User: The target is a bacterial four helix bundle protein.

Target sequence: MKDTPIKTKSYAFAIRIVRLFQWLCKERNEYILSKQILRCGTSIGANVEEASGAYSGKDFAAKIQIAFKEALETRYWLRLLHDTDYIQTSAFESLNNDCEELVRILSATTKTLREKACSVQETPDFDPDSLYASPTPNS

Starting minibinder sequence: GEEELEKQIEDESLSVKERTDALIRLINVQMEKLVDEIEALMAQGKTGSAEYSRAMRKLAAFLKLLNRVNKSEKTEEQHQAFKKEYRELKQ

Predicted complex (target, then binder):
């Protein structure tokens, strides 16, 4: 896949997280981590969406940093659920691969913004989507 | 709340299934407290701290107990064993 925008990936992941939440509640009677994963897993895309409304590089970077932290938290909860036998290995690997892709994009984006010491002008023409790192980030 | 659930797990007028359901709710109460603690430590950047590691281990132990309780036949003997383990984990 040549070009998969972070907005599309984070929204698709949010849908998968909602399905995981519903399954954990119904099929595993697990309500604590399922609620946390619902919150942090859907917040990745929510903060990416808020970053689309940014009017400066600093404003964009703040939203992306929040999304990055939420992705890291989601990754930890997925691993814990797997290690305690709440989700099967195949489901974990599929969800974790999606989550890791978001982590890589968001991490690379925050790193790029810091390295540029960005002084992006605050104008009505500011395009926050132009600040994302390469769609195929280096491992 | 938590006090009422503590009474229910000892209440012989309730069925063993009802007492075990109350125990499940108690386990969830402790897990919620631990998740709140873990998130506060994450927000403080203390994911390398001893407090974080202990909270994560304790949360994992409650999750494993919860999994076993949910899979059980919920007999009286099982309830008593789970209740004992719950109390050991809580302290």
């Amino acid at each position: 896949m040549k070009d998969t925008p972070i907005k599309t990936k984070s929204y698709a992941f949010a849908i998968r997280i909602v399905r995981l939440f519903q399954w954990l509640c119904k099929e595993r009677n697990e309500y604590i981590l399922s609620k946390q994963i619902l919150r942090c897993g859907t917040s990745i895309g929510a903060n990416v969406e808020e970053a689309s409304g940014a009017y400066s590089g600093k404003d964009f970077a703040a939203k992306i940093q929040i999304a990055f932290k939420e992705a890291l938290e989601t990754r930890y909860w997925l691993r814990l659920l797997h290690d305690t036998d709440y989700i099967q290995t195949s489901a974990f690997e599929s969800l974790n691969n999606d989550c890791e892709e978001l982590v890589r994009i968001l991490s690379a984006t925050t790193k790029t913004l810091r390295e540029k010491a960005c002084s992006v002008q605050e104008t009505p023409d500011f395009d926050p989507d132009s600040l994302y790192a390469s769609p195929t980030p280096n491992s | 709340g938590e006090e009422e659930l503590e009474k229910q797990i000892e209440d012989e007028s309730l069925s063993v299934k009802e007492r075990t359901d109350a125990l499940i709710r108690l386990i969830n109460v402790q897990m919620e407290k631990l998740v709140d603690e873990i998130e506060a430590l994450m927000a403080q950047g203390k994911t390398g701290s001893a407090e974080y590691s202990r909270a994560m281990r304790k949360l994992a132990a409650f999750l494993k107990l919860l999994n076993r309780v949910n899979k059980s036949e919920k007999t009286e003997e099982q309830h008593q064993a789970f209740k004992k383990e719950y109390r050991e984990l809580k302290q």

All structures and binding effects here come from computation, not measurement.

After N70Y, is the binder predicted to bind the target more or less avidly?

Expert: Less avidly, it seems. Position 70 is in the binder's third helix. Neither version can be placed reliably on the target, so contacts offer no explanation. The starting design remains the baseline.

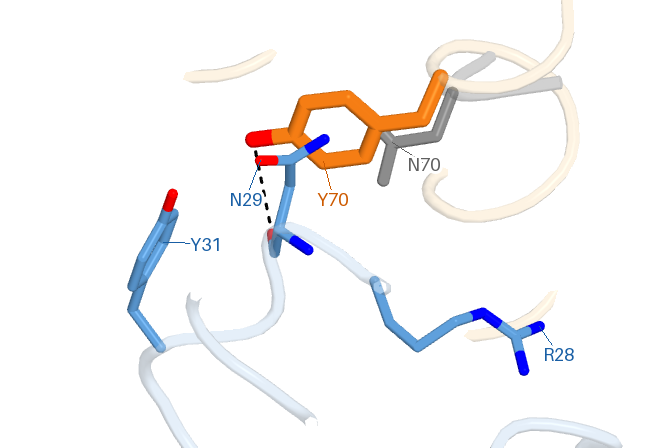
N70Y with target R28, N29 and Y31, showing the old side chain in gray, the new one in orange and target residues in blue. Here and below, any dashes link polar atoms that lie close in one sampled model; only those that persist from model to model count as bonds in the text.

User: What verdict would you give L63R?

Expert: Unfavourable; predicted binding goes down. This puts a positive charge in place of a hydrophobic side chain on helix 3. Losing a nonpolar surface could matter, but there is no dependable pose before or after to check that against. L63 stays.

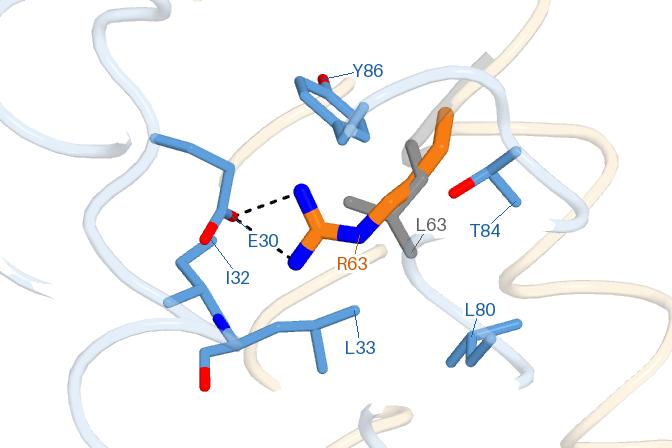
L63R with target E30, I32, L33, L80, T84 and Y86.

User: Is the M56D design expected to bind worse?

Expert: No, the prediction is far better, and the binder now has a well-defined pose. D56, on helix 3, packs against target Y76, hydrogen bonds to it and forms a salt bridge with target R79. A carboxylate can make polar links that methionine cannot, which may be what settles the binder in place. M56D joins the baseline.

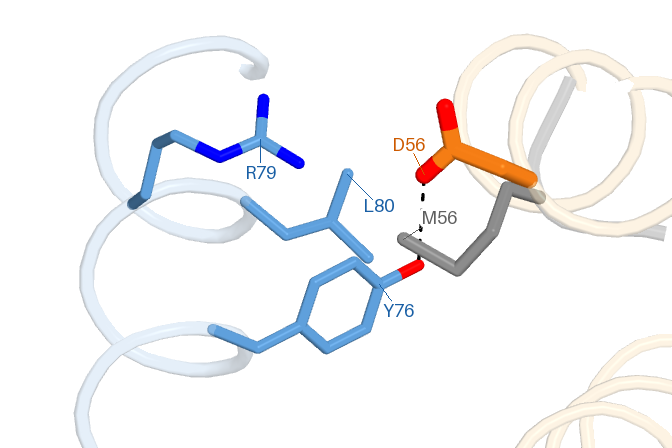
M56D with target Y76, R79 and L80.

User: Would you keep D56E or drop it?

Expert: Drop it; modelled binding suffers badly. E56 still touches and hydrogen bonds to target Y76, but the salt bridge to target R79 is gone. Binder I38 also leaves Y76, and binder E39 loses its hydrogen bond and packing with target Q36. Since the charge is the same, the extra methylene probably disturbs the fit.

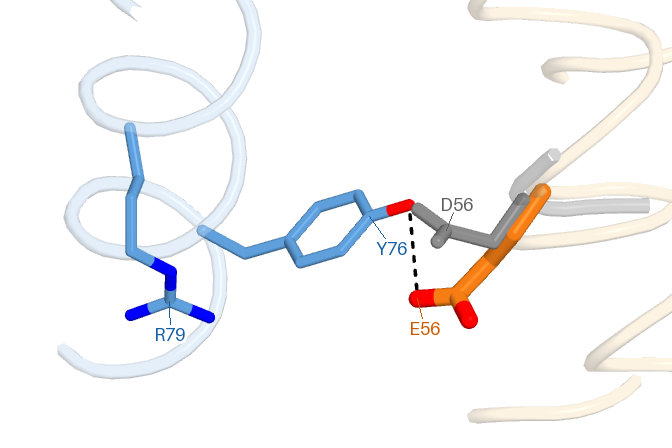
D56E with target Y76 and R79.

User: With N28F, is the binder expected to bind more or less avidly?

Expert: Far less avidly, by the prediction. N28, on helix 2, rests against target I32, whereas F28 meets target Q65 and F68 in a different pose. The large ring may be a poor match for the original site. N28 stays.

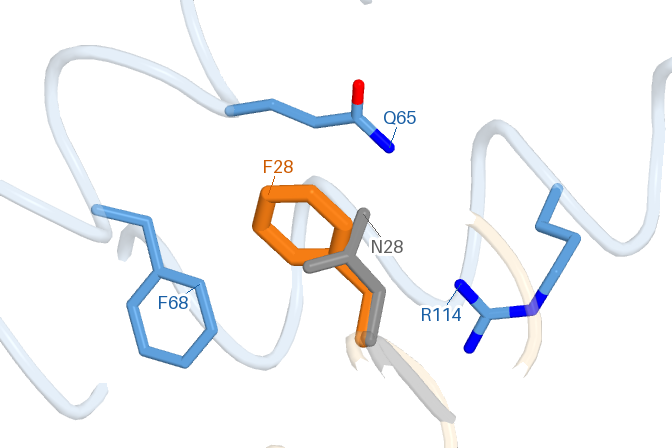
N28F with target Q65, F68 and R114, the old binder overlaid on the new pose.

User: What is your verdict on V35M?

Expert: Very unfavourable; computed binding falls sharply. V35, on helix 2, sits against target Q36 and W77, and with methionine the binder has no reliable placement. Both side chains are hydrophobic, so valine's compact shape is probably what counts.

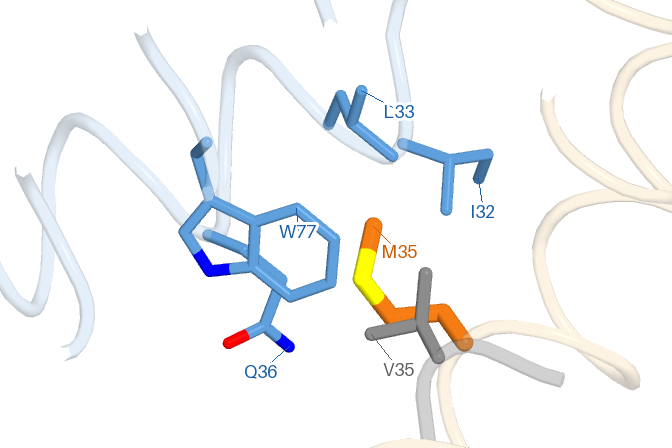
V35M with target I32, L33, Q36 and W77.

User: Is V35E predicted to bind the target worse?

Expert: Yes, far worse in the model. Valine's packing on target Q36 and W77 again gives way to an uncertain pose. Glutamate is longer, and burying its charge beside a tryptophan ring would likely be costly. The baseline retains V35.

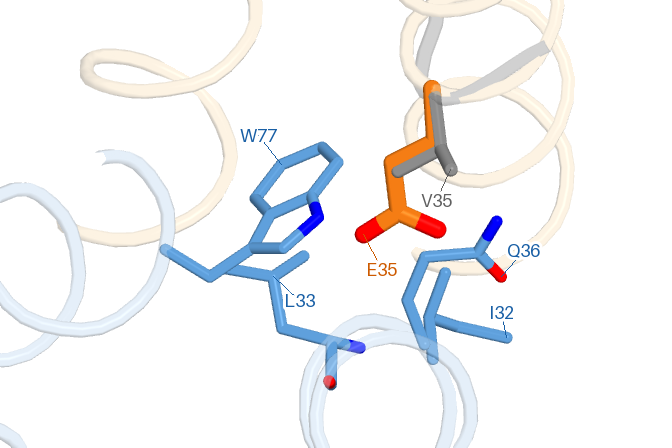
V35E with target I32, L33, Q36 and W77, the variant overlaid on the earlier design's pose.

User: Should E32Q be kept or dropped?

Expert: Keep it; predicted binding improves greatly. This helix 2 residue lies against target I32 before and after, and binder D56 loses its salt bridge to target R79, so the contacts do not explain the gain. Possibly a neutral amide is easier than a carboxylate to shield from water beside isoleucine. The baseline is now M56D+E32Q.

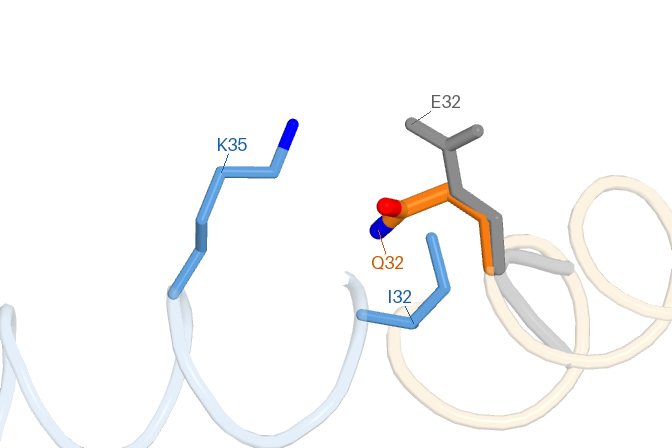
E32Q with target I32 and K35.

User: After Y52Q, is modelled binding more or less avid?

Expert: Less avid, it appears. On helix 3, both tyrosine and glutamine only graze target Y76, so the contacts say little about why. The ring might help support the binder's own fold. Y52 stays.

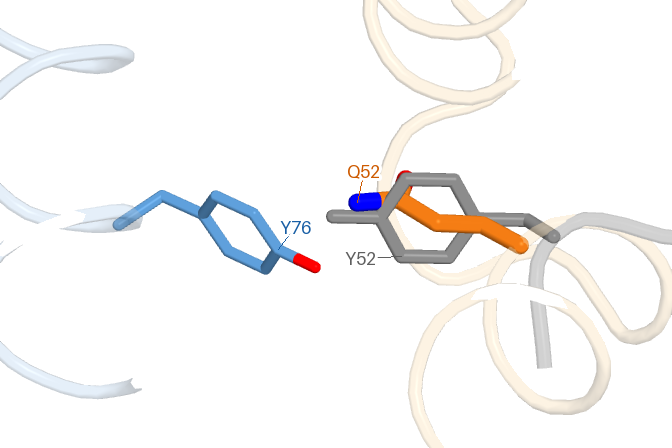
Y52Q with target Y76.

User: How would you judge N28I?

Expert: Strongly unfavourable; expected binding drops steeply. N28 touches target I32, but the isoleucine design finds no trustworthy pose. Two hydrophobic replacements have now fared poorly, suggesting that this position suits a small polar residue despite its nonpolar neighbour.

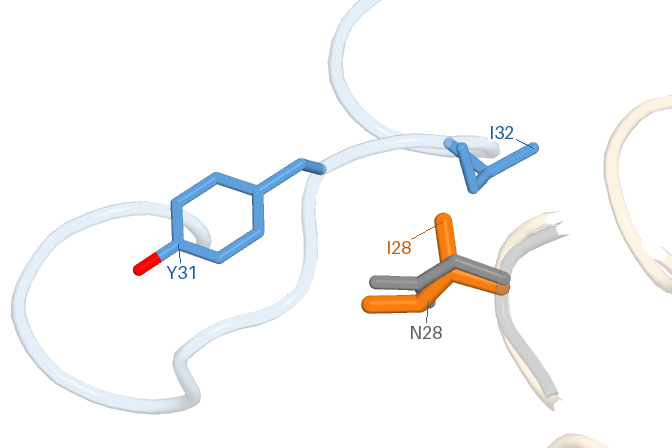
N28I with target Y31 and I32, the variant overlaid on the earlier design's pose.

User: Would you expect the L59F design to bind worse?

Expert: Yes, it is predicted to be much worse. L59, on helix 3, nestles among target L33, W77 and L80, and with phenylalanine the placement becomes uncertain. A rigid ring may be too bulky for a hydrophobic patch that leucine already fits.

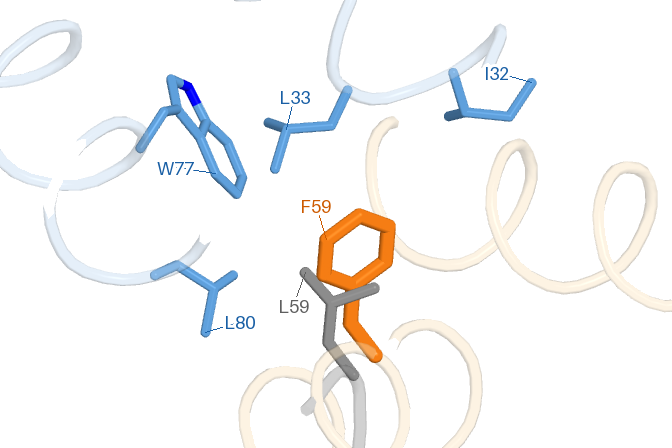
L59F with target I32, L33, W77 and L80.

User: Would you keep or drop V35Y?

Expert: Drop it; computed binding suffers heavily. Where valine fits against target Q36 and W77, tyrosine leaves the binder without a clear pose. Methionine, glutamate and tyrosine differ in chemistry but are all larger than valine, which points to limited room.

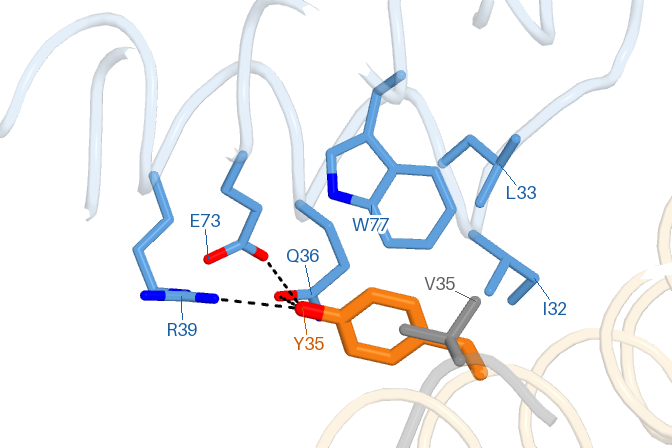
V35Y with target I32, L33, Q36, R39, E73 and W77.

User: Does L59R make predicted binding more or less avid?

Expert: Much less avid, it seems. Leucine's contacts with target L33, W77 and L80 are replaced by no dependable arrangement. Arginine brings length and charge to a nonpolar patch. Taken with L59F, this suggests the site needs both hydrophobic character and a matching size. L59 stays.

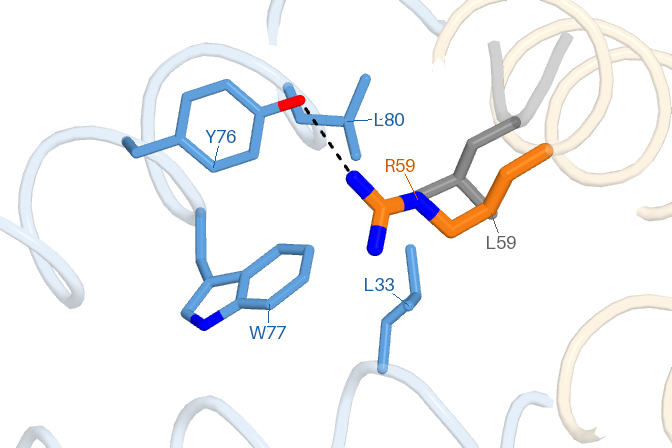
L59R with target L33, Y76, W77 and L80.

User: What verdict does M31V get?

Expert: Unfavourable; modelled binding goes down. Either residue reaches target I32 from helix 2, but contacts change along helix 3. Binder L59 loses target L33 and W77, while binder N67 trades its backbone hydrogen bond to target Y86 for a bond to the backbone of target T84. The shorter, branched valine may alter how the binder sits, drawing L59 partly off its patch. M31 stays.

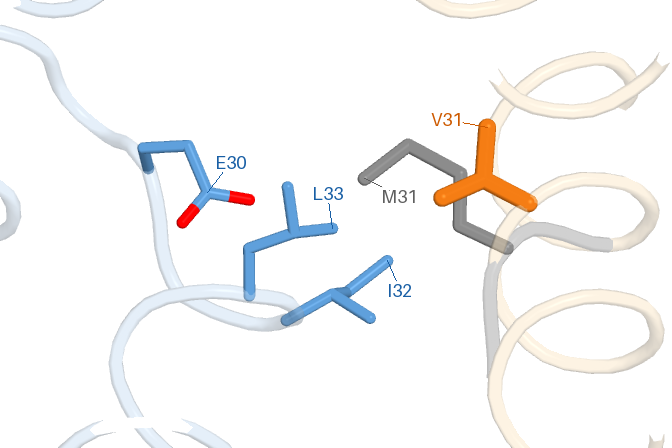
M31V with target E30, I32 and L33.

User: Is E39K expected to bind the target worse?

Expert: No, better, according to the prediction. E39, on helix 2, forms a salt bridge with target R39 but also lies against the negatively charged target E73. K39 keeps the hydrogen bond to target Q36 and the contact with E73, and packs on target W77 in place of Q36. Binder M42 no longer touches E73. Lysine's charge may suit E73, and its long hydrocarbon stem W77, enough to outweigh having the positive R39 nearby. E39K joins the baseline.

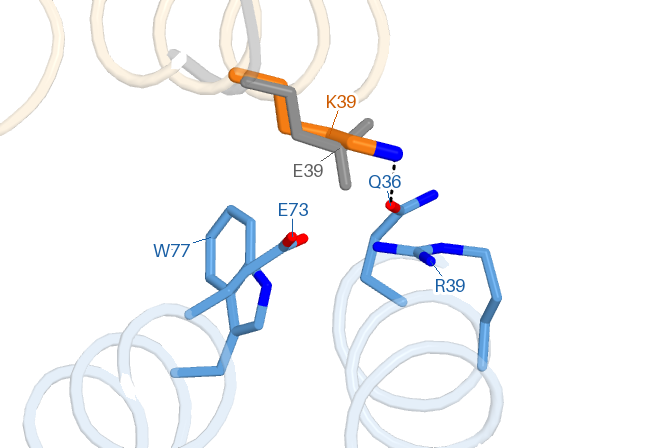
E39K with target Q36, R39, E73 and W77.

User: Is I38F one to keep or to drop?

Expert: Drop it; predicted binding suffers. I38, on helix 2, leans on target Y76. F38 reaches both Y76 and target W77, but binder M42 shifts from Y76 to target E73. The ring may crowd its neighbour, costing more than the added contact gives.

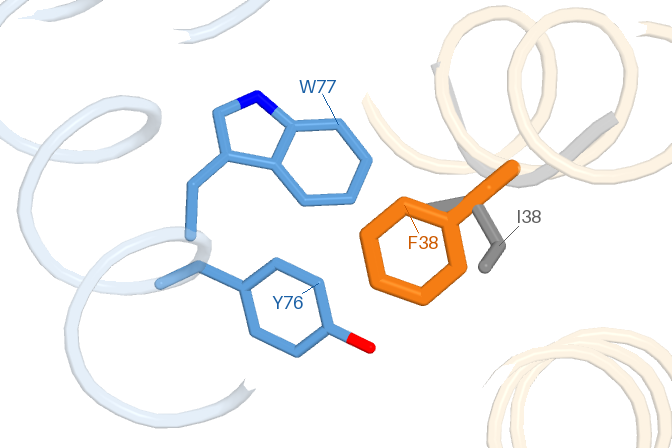
I38F with target Y76 and W77.

User: Which design comes out best overall?

Expert: M56D+E32Q+E39K, which is predicted to bind far better than the start and has a confidently modelled interface.

Final sequence: GEEELEKQIEDESLSVKERTDALIRLINVQMQKLVDEIKALMAQGKTGSAEYSRADRKLAAFLKLLNRVNKSEKTEEQHQAFKKEYRELKQ

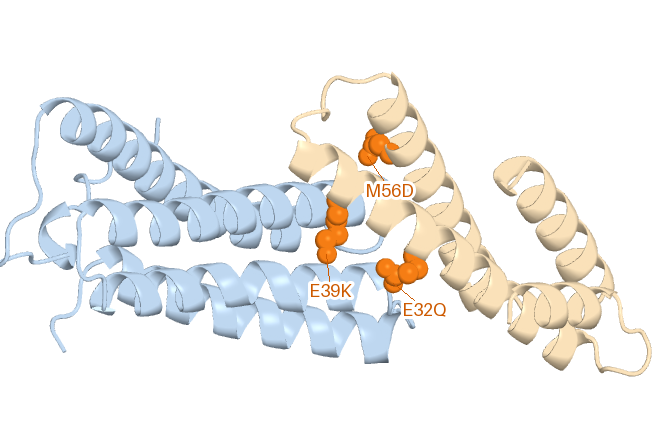
The final complex, with the target in pale blue, the binder in pale orange and the side chains of M56D+E32Q+E39K as orange spheres.

User: What does this target want from a binder?

Expert: The predictions favour closely fitted hydrophobic side chains on binder helices 2 and 3. At the centre are a compact V35 against target Q36 and W77, and L59 among target L33, W77 and L80. Binder I38 and M42 cover target Y76, and binder M31 meets target I32. Binder L63 lies against target E30, L33, L80, T84 and Y86. Nearby, binder K64 touches T84, and the backbones of binder L63 and N67 hydrogen bond to Y86.

Around that core, they favour particular polar residues on the binder: a short aspartate at 56 to hydrogen bond with target Y76, neutral amides at 28 and 32 beside target I32, and lysine at 39 to reach target Q36, E73 and W77. Tyrosine is preferred to glutamine at binder position 52, though it hardly meets the target.

The changes they disfavour in the binder are larger residues at 35, aromatic rings at 38 or 59, hydrophobic replacements at 28, valine at 31, glutamate at 56, and arginine at 59 or 63, although L63R is judged only in a design with no reliable pose. Shape appears to matter as much as chemical class, since even V35M and D56E bring large predicted losses.